Target, a DUF5067 domain-containing protein from Streptococcus: MKKMLLGGVLFISATTLVACSKSSDEETTTTSIEIIKESSSSKEETSHNLSFDESYTFTEADMHVTGYESTGLKMTIQKPVIDENIDLKEGYPEEEYSKFEGKKALVVTTIVENTSSDYIDLGGWTVLDSEGKTLDYTFTNVSTQPVDGLTSGQKATIVDVYLLSDDNPVTVSYENATWK

Starting nanobody, numbered sequentially along the chain: QVQLVESGGGLVQAGGSLRLSCAVSGRTDRVNAVGWFRQAPGKEREFVATIEWIDGDTLYADSVKGRFTISRDTAKNMVFLQMNSLKIEDTALYYCAVLSRGLVFLPINELAYAYWGQGTQVTVSS

Co-folded model of the target and the binder:
């Protein structure tokens, strides 16, 4: 994982936006002095909502919210599809077969590109059903091999399969971005 | 980047025992399971056993059940394969491999495993 203080410790959001607020931007021009105060440090958008097939490139502002060093990672999550031709049991021993009962293969295809000059670690996606429950990730014959990170300029298409119990819509999130 | 180094291979007579070790280093926070695979000459690499890192759940190929035991020491970042009642058919190059994605189910498909060691040779003689 990244060095971001690894999860266990919650970072203080009170990290003072010290700079803010004082008043310099002078008021000479009245338009100025809107209430920048309480908004400057904590009011910014802490999440991004996208439609499937839209691209999003993570920024330094995102890193300051999440702590993940993904600045320059461009991500496009395609609309997930149910593929009834995938044999979920292939690649698993028979004692695991009951775990696939009542499940459908939900295929999630993500296009990623590292547009930065640095190596970017890839984390895990979170896929939620319509009740907010996390879907289980599984590996199948259509799944791509794992991609743990991207070097500068590298682009990859990642195909993952999740187990879905019904046909309700899902959302797919990565860090502070969510596609639906 | 996870590095894996196997050890403990060697020559043993049928019916004997060996214990393989796999030392895991580097980004050990990316380790969700560690498996053993083996490749005999002229054959495809095949699944032997895997162990989930946190919960310790195990999965074995039918050909080794009852004879092999996988275990791990999370404090030392080590995985072990105790191989008892060895058969000539167990002769192979044995690899450890890391599952770096959080799967609820332990796969036997080698393509799901992201990092691999260089292998340690086990030779079972009659």
């Amino acid at each position: 994982m990244k060095k971001m203080l690894l999860g266990g410790v919650l970072f203080i959001s009170a990290t003072t936006l010290v700079a803010c607020s004082k008043s310099s931007d002078e008021e000479t021009t009245t338009t100025s002095i809107e209430i920048i105060k309480e908004s400057s440090s904590s009011k910014e958008e802490t999440s991004h909502n996208l439609s499937f097939d839209e691209s999003y490139t993570f920024t330094e502002a995102d890193m300051h919210v999440t702590g993940y060093e993904s600045t320059g990672l461009k991500m496009t999550i395609q609309k997930p599809v149910i593929d009834e031709n995938i044999d979920l049991k292939e690649g698993y021993p028979e004692e695991e077969y009951s775990k696939f009962e009542g499940k459908k293969a939900l295929v999630v295809t993500t296009i990623v590109e590292n547009t930065s000059s640095d190596y970017i670690d890839l984390g895990g996606w979170t896929v939620l059903d319509s009740e907010g429950k996390t879907l289980d990730y599984t590996f199948t014959n259509v799944s791509t091999q794992p991609v743990d990170g991207l070097t500068s300029g590298q682009k990859a298409t990642i195909v993952d399969v999740y187990l879905l119990s019904d046909d309700n819509p899902v959302t797919v999130s990565y860090e502070n971005a969510t596609w639906k | 980047q996870v590095q894996l180094v196997e050890s403990g291979g060697g020559l043993v007579q049928a019916g004997g025992s060996l214990r393989l070790s796999c030392a895991v280093s580097g980004r050990t926070d990316r380790v969700n399971a560690v498996g053993w695979f083996r490749q005999a000459p002229g054959k495809e690499r095949e699944f032997v056993a895997t162990i989930e890192w946190i919960d310790g759940d195990t999965l074995y190929a039918d050909s080794v059940k009852g004879r092999f035991t996988i275990s791990r020491d999370t404090a030392k970042n080590m995985v072990f394969l105790q191989m008892n009642s060895l058969k000539i058919e167990d002769t192979a190059l044995y690899y450890c491999a890391v599952l770096s994605r959080g799967l609820v189910f332990l796969p036997i498909n080698e393509l799901a495993y992201a990092y691999w060691g260089q292998g340690t040779q086990v030779t079972v003689s009659s």

All structures here are modeled, so every effect on binding is a prediction rather than a measurement.

## Variant 1: G102R

The binder's Gly102, in CDR3, only grazes target Tyr137. G102R against the target: no predicted effect, so the starting design remains the current lead. The arginine also just brushes Tyr137, suggesting that its long, charged side chain finds no partner.

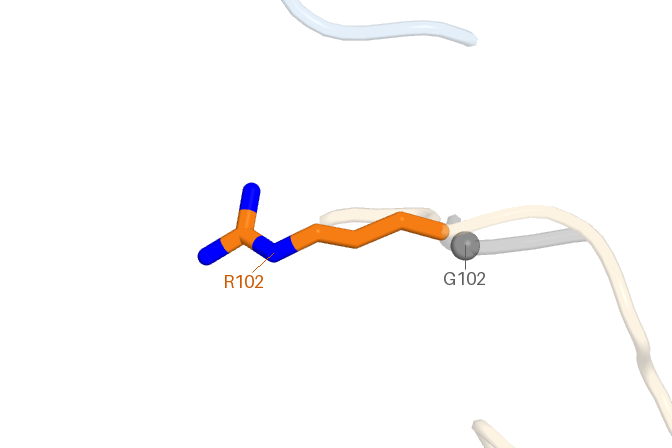
G102R, with no target residue near enough to draw; close-ups show old side chains in gray, new ones in orange and target residues in blue. In every panel, a dashed line is a polar contact in that particular model; the text follows the consensus of the predictions, so the two can differ.

## Variant 2: R27S/L103Y/L111Q

In CDR1, Arg27 forms a salt bridge with target Asp121. In CDR3, Leu103 lies against target Tyr137 and Thr138, and Leu111 against target Phe139 and Gln145. Flagging R27S/L103Y/L111Q: probably much tighter than the current lead, which it replaces.

Ser27 loses the bridge, Tyr103 extends its packing to Phe139, and Gln111 keeps only Phe139. The binder repositions, bringing its Arg101 against target Pro146 while its Pro107 leaves target Tyr92. A ring at 103 plausibly suits this aromatic surface, but no single mutation can take the credit.

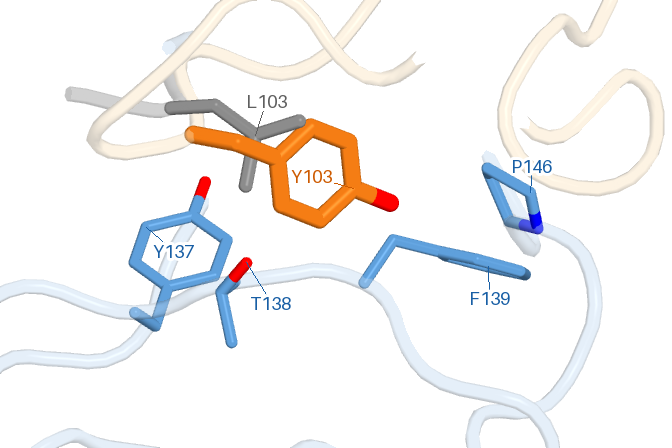
L103Y with target Tyr137, Thr138, Phe139 and Pro146.

## Variant 3: R30Y/N32Y/Y115K

CDR1's Arg30 pairs with target Asp121, while nearby Asn32 has no lasting contact. CDR3's Tyr115 rests against target Asp148 and hydrogen-bonds to it. Predicted effect of R30Y/N32Y/Y115K on target engagement: reduced relative to the current lead.

None of the new side chains holds the target, and the binder's Ser100 loses its hydrogen bond to Asp148 as the pose moves. Releasing both aspartates probably explains the decline.

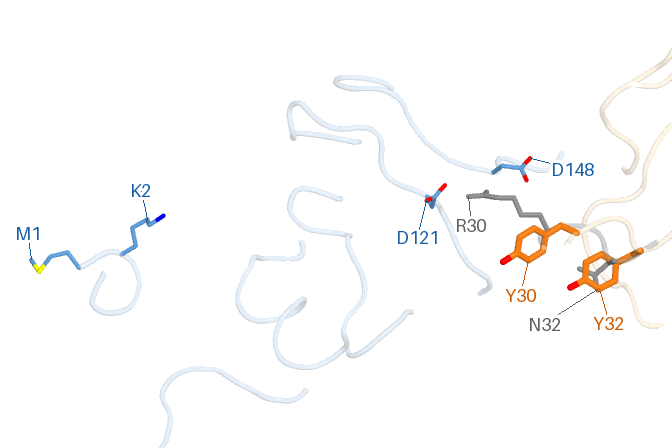
R30Y and N32Y with target Met1, Lys2, Asp121 and Asp148.

## Variant 4: I108Q

Next is I108Q, where CDR3's Ile108 sits against target Gly91. Predicted call: greatly reduces binding. The model gives no reliable placement, so new contacts cannot be read. Glycine leaves the target backbone exposed, and isoleucine may cover it better than a flexible, polar glutamine.

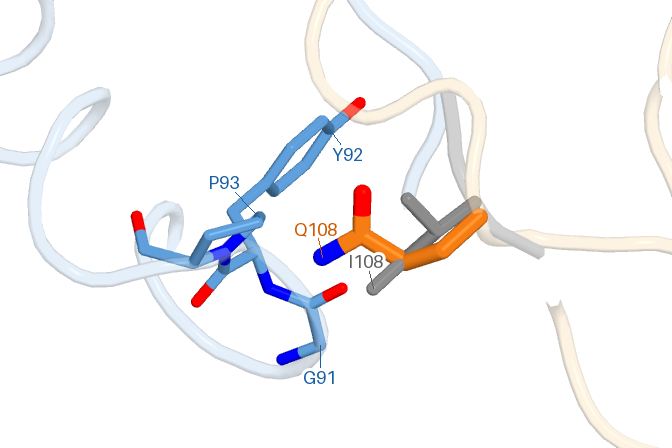
I108Q overlaid on the earlier design's pose, with target Gly91, Tyr92 and Pro93.

## Variant 5: R30N

This mutation changes only Arg30, the CDR1 partner of target Asp121. R30N against the target: predicted unfavorable. Asn30 makes no stable contact, and the binder shifts, gaining contacts with target Tyr92 and Glu96 but losing Ser100's bond to target Asp148. Asparagine likely lacks both the reach and the charge this acidic patch calls for.

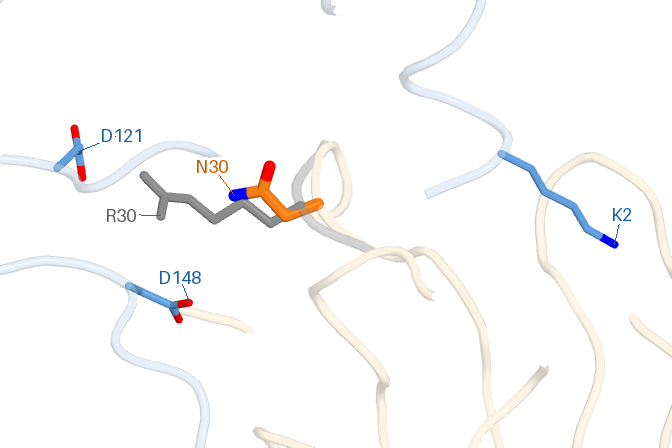
R30N with target Lys2, Asp121 and Asp148.

## Variant 6: S27R

Ser27 in CDR1 has no consistent target contact, and this mutation restores the original arginine. Flagging S27R: probably tighter, and it becomes the current lead.

The salt bridge to target Asp121 returns, as does the packing of the binder's Pro107 against target Tyr92. Charge pairing is the likely benefit. This also implies that Variant 2 gained through L103Y, L111Q or both, despite R27S.

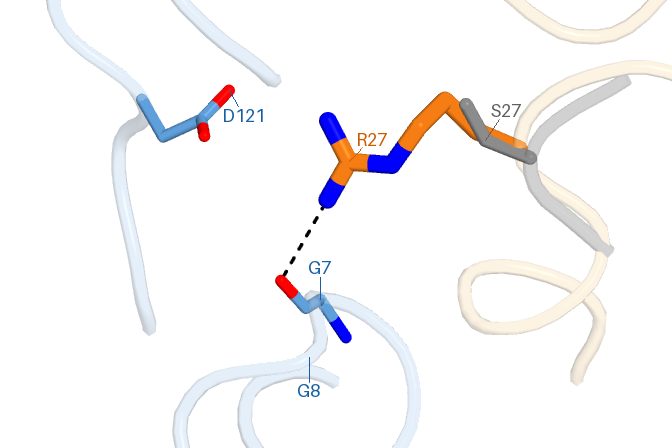
S27R with target Gly7, Gly8 and Asp121.

## Variant 7: V104P/I108V/Q111L

In CDR3, Val104 touches target Asp136 and forms a backbone hydrogen bond with target Tyr137. Ile108 covers target Gly91, and Gln111 meets target Phe139. Modeled effect of V104P/I108V/Q111L on target engagement: sharply reduced relative to the current lead.

Pro104 packs against Asp136 and Tyr137 without the backbone bond. Val108 adds target Tyr92 and Leu111 regains target Gln145, but the binder's Phe105 and Pro107 leave Tyr92. Proline, which has no backbone NH to donate, is a plausible culprit, though it is not tested alone.

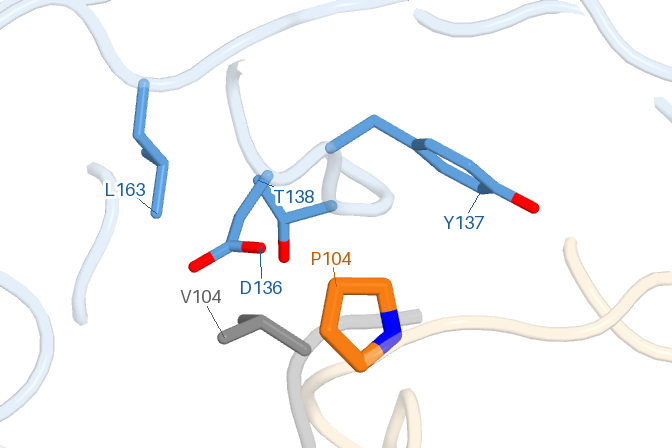
V104P with target Asp136, Tyr137, Thr138 and Leu163.

## Variant 8: D29E/S100G/Y115L

Next is D29E/S100G/Y115L. CDR1's Asp29 holds nothing steadily, while CDR3's Ser100 and Tyr115 both hydrogen-bond to target Asp148. Predicted call: strongly reduces binding.

None of the replacements engages the target, and the shifted binder also loses backbone bonds to target Tyr137 and Gln145. Glycine and leucine offer Asp148 no hydroxyl, which probably accounts for much of the loss.

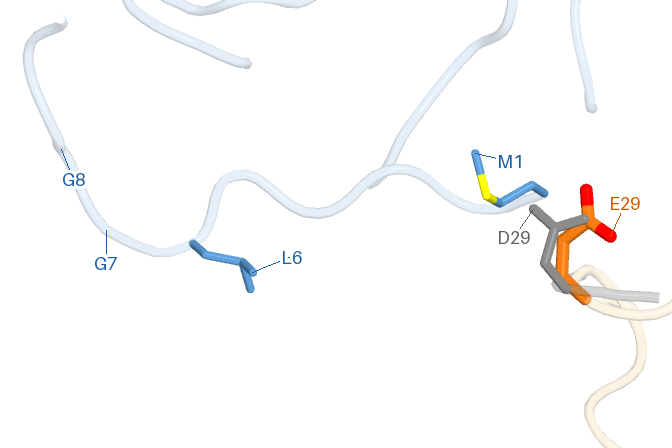
D29E with target Met1, Leu6, Gly7 and Gly8.

## Variant 9: P107L

CDR3's Pro107 lies against the ring of target Tyr92. P107L against the target: predicted to be highly unfavorable. No dependable pose emerges. Proline both packs well against aromatic rings and restrains the loop, and leucine may fail to preserve that shape.

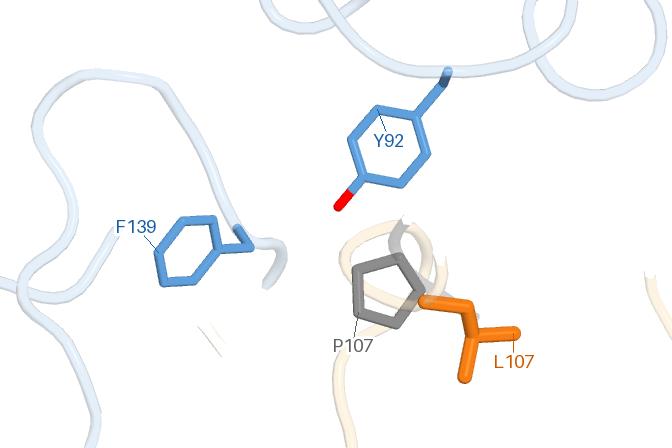
P107L overlaid on the earlier design's pose, with target Tyr92 and Phe139.

## Variant 10: R27F/D29E/R30K

In the current lead's CDR1, Arg27 pairs with target Asp121 and Asp29 is unengaged. Arg30 now bridges target Asp121 and Asp148, also bonding to the latter's backbone. Flagging R27F/D29E/R30K: probably looser than the current lead.

The pose shifts, Phe27 and Glu29 find no steady partners, and Lys30 only skims the aspartates. Positive charge alone may not replace arginine's broad hydrogen-bonding group, although the loss of Arg27 clouds that reading.

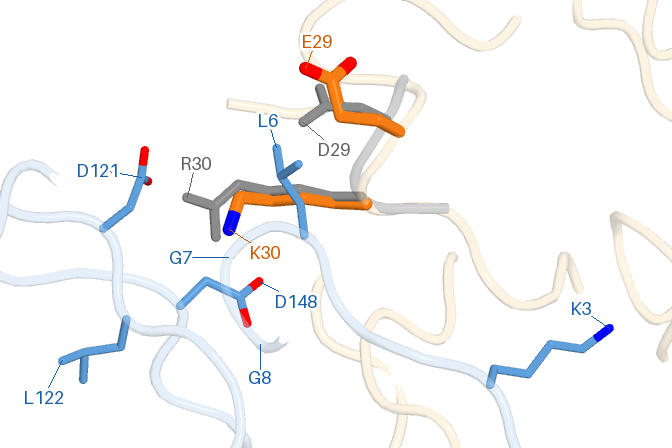
R30K and D29E with target Lys3, Leu6, Gly7, Gly8, Asp121, Leu122 and Asp148.

## Variant 11: D29Y

Asp29 sits between the CDR1 arginines without a stable target contact. Predicted effect of D29Y on target engagement: reduced relative to the current lead. Yet Tyr29 hydrogen-bonds to target Asp121, and the binder gains contacts with target Leu122 and Pro146. The contacts do not explain this result.

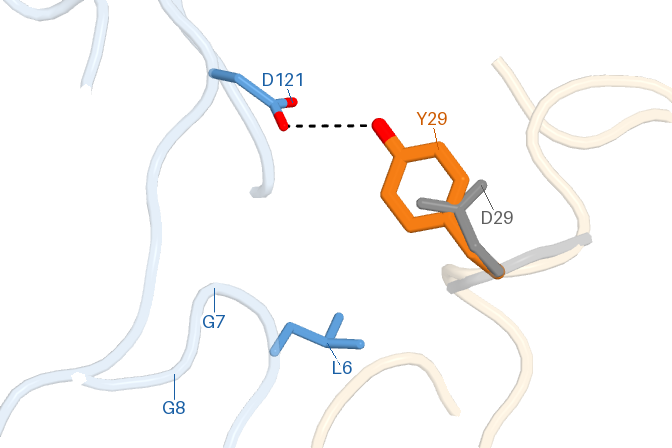
D29Y with target Leu6, Gly7, Gly8 and Asp121.

## Variant 12: P107V

Next is P107V, again at the CDR3 proline that meets target Tyr92. Predicted call: reduces binding. Val107 settles against target Phe139 instead, the binder moves, and its Tyr113 loses a backbone bond to target Gln145. Together with P107L, this suggests that proline's geometry matters more than hydrophobicity alone.

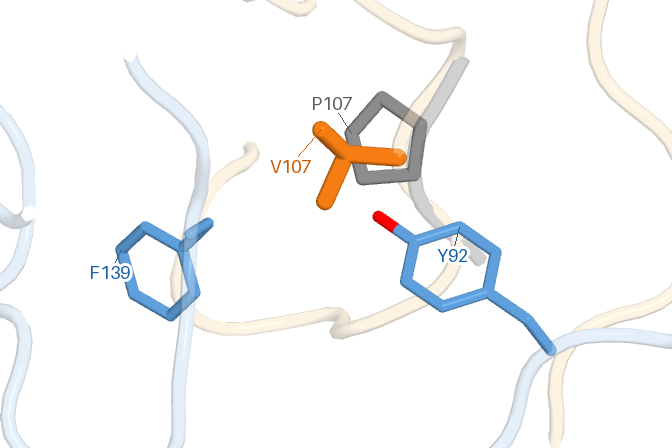
P107V with target Tyr92 and Phe139.

## Variant 13: D29F/N109K/A114Y

CDR1's Asp29 is unengaged. In CDR3, Asn109 rests against target Phe139, and Ala114 lightly brushes target Gln145, Pro146 and Asp148. D29F/N109K/A114Y against the target: predicted to be very unfavorable.

Phe29 stays unengaged. Lys109 trades Phe139 for target Glu90, Gly91 and Asn141, forming a salt bridge with Glu90, and Tyr114 packs against Pro146 and Asp148. However, the backbone bonds from the binder's Gly102 to target Tyr137 and from its Tyr113 to Gln145 disappear. The larger side chains may win their contacts by unseating the loop.

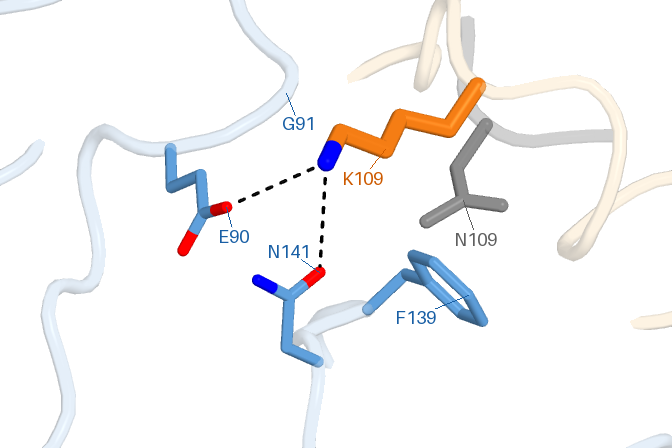
N109K with target Glu90, Gly91, Phe139 and Asn141.

## Variant 14: R30E/L59M/L106H

CDR1's Arg30 bridges target Asp121 and Asp148. CDR2's Leu59 grazes target Pro93 and Glu95, and CDR3's Leu106 grazes target Tyr92. Flagging R30E/L59M/L106H: probably far looser than the current lead.

The model cannot place this variant with confidence. Repulsion between Glu30 and the aspartates is the likeliest cause, consistent with the other replacements at 30, but the accompanying mutations may contribute.

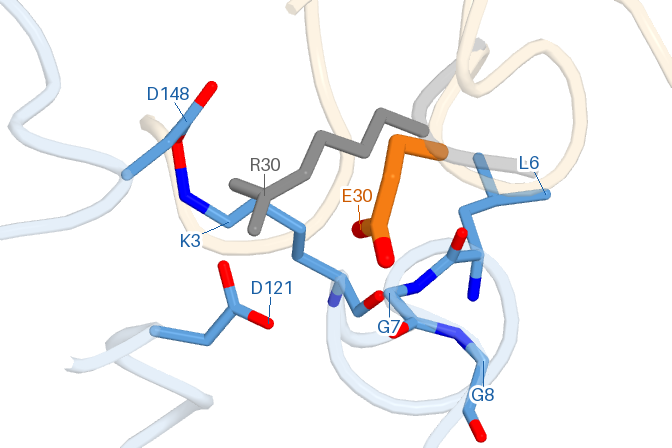
R30E overlaid on the earlier design's pose, with target Lys3, Leu6, Gly7, Gly8, Asp121 and Asp148.

## Variant 15: Y103T

CDR3's Tyr103 spans target Tyr137, Thr138 and Phe139. Modeled effect of Y103T on target engagement: comparable to the current lead, which stays.

Thr103 keeps Tyr137 and Thr138. In a shifted pose, hydrogen bonds form to target Gly91, Leu122 and Tyr162 while others to target Tyr119, Tyr137 and Asp148 break. These exchanges may balance, so a ring at 103 does not appear essential.

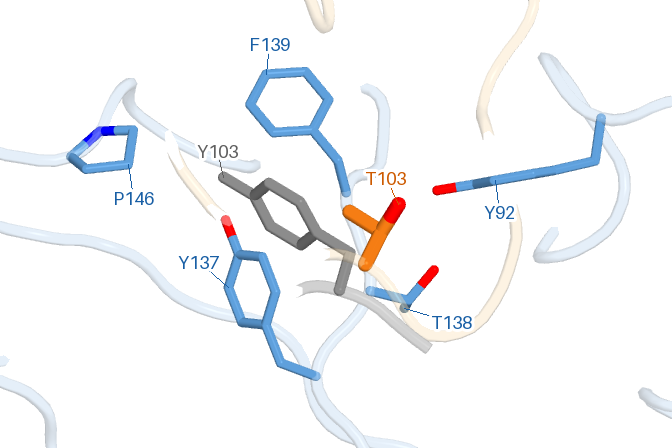
Y103T with target Tyr92, Tyr137, Thr138, Phe139 and Pro146.

## Variant 16: Y103W

Next is Y103W, enlarging the CDR3 ring that lies along target Tyr137, Thr138 and Phe139. Predicted call: greatly reduces binding.

Trp103 keeps those contacts and reaches target Pro146, but the binder's Tyr113 loses its bond to target Gln145, and its Tyr115 no longer packs against target Asp148. Since threonine is tolerated, excess bulk disturbing the far end of CDR3 is a plausible explanation.

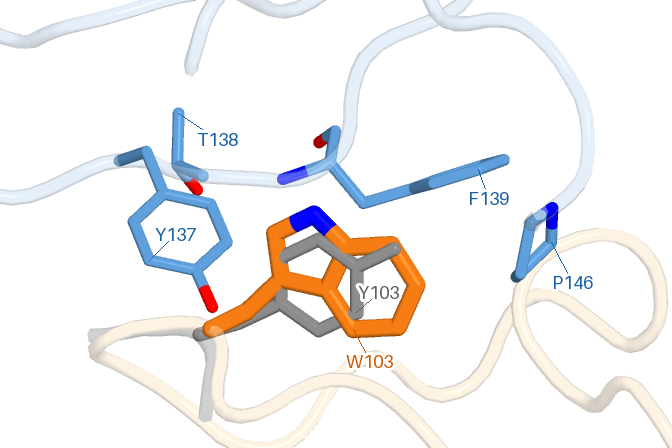
Y103W with target Tyr137, Thr138, Phe139 and Pro146.

## Variant 17: D29Q/Y103N/F105M

CDR1's Asp29 has no steady partner. In CDR3, Tyr103 covers target Tyr137 through Phe139, and Phe105 nestles among target Tyr92, Lys99 and Phe100. D29Q/Y103N/F105M against the target: predicted unfavorable.

Gln29 stays free. Asn103 touches Tyr137 and hydrogen-bonds to Tyr92 and the Phe139 backbone, while Met105 keeps the old neighbors and adds target Glu96. The binder shifts, losing hydrogen bonds to Tyr137 and target Asp148. Weaker aromatic packing may contribute, but the mutations cannot be separated.

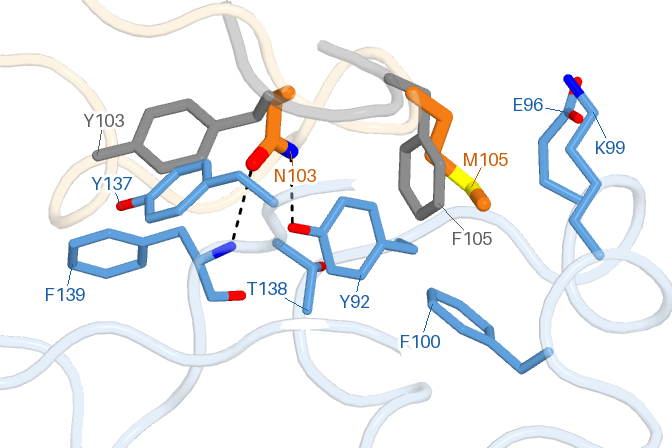
F105M and Y103N with target Tyr92, Glu96, Lys99, Phe100, Tyr137, Thr138 and Phe139.

## What the predictions favor

The best design overall is Variant 6, which differs from the start by L103Y/L111Q. It is predicted to bind much better, with a confidently modeled interface.

Final sequence: QVQLVESGGGLVQAGGSLRLSCAVSGRTDRVNAVGWFRQAPGKEREFVATIEWIDGDTLYADSVKGRFTISRDTAKNMVFLQMNSLKIEDTALYYCAVLSRGYVFLPINEQAYAYWGQGTQVTVSS

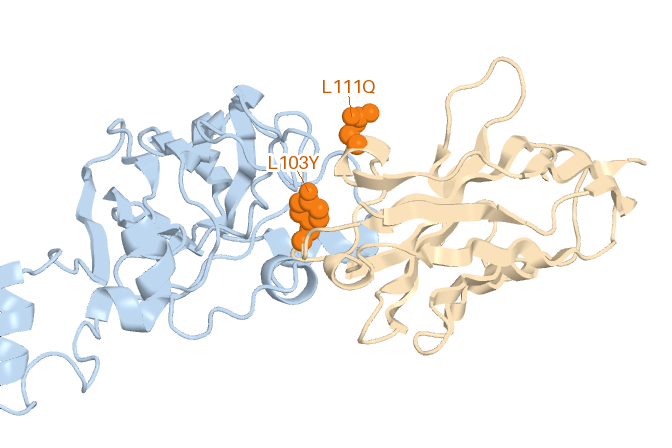
The final complex, with the target pale blue, the binder pale orange and side chains that differ from the start as orange spheres.

Against the target's acidic Asp121 and Asp148, the predictions favor arginines at binder positions 27 and 30, each supported by a single mutation. Hydroxyl side chains at 100 and 115 also appear useful, though these were changed only in combinations. The binder's Arg101 and Lys65 pair with target Asp160 and Glu95 but were never varied.

The target's aromatic surfaces favor a closely fitted CDR3. Around target Gly91 and Tyr92, that means proline at 107, isoleucine at 108 and probably phenylalanine at 105. Along target Tyr137 through Phe139, tyrosine or threonine suits 103, with Asn109 and Gln111 beside Phe139 in the best design. Backbone bonds from binder positions 102, 104 and 113 also look worth preserving.

The predictions argue against removing the CDR1 arginines, replacing Pro107, or introducing tyrosine at 29, tryptophan at 103 or glutamine at 108. Less certainly, they disfavor an acid at 30 and proline at 104. Extra contacts offer no assurance of better predicted binding, especially when existing hydrogen bonds are lost along the way.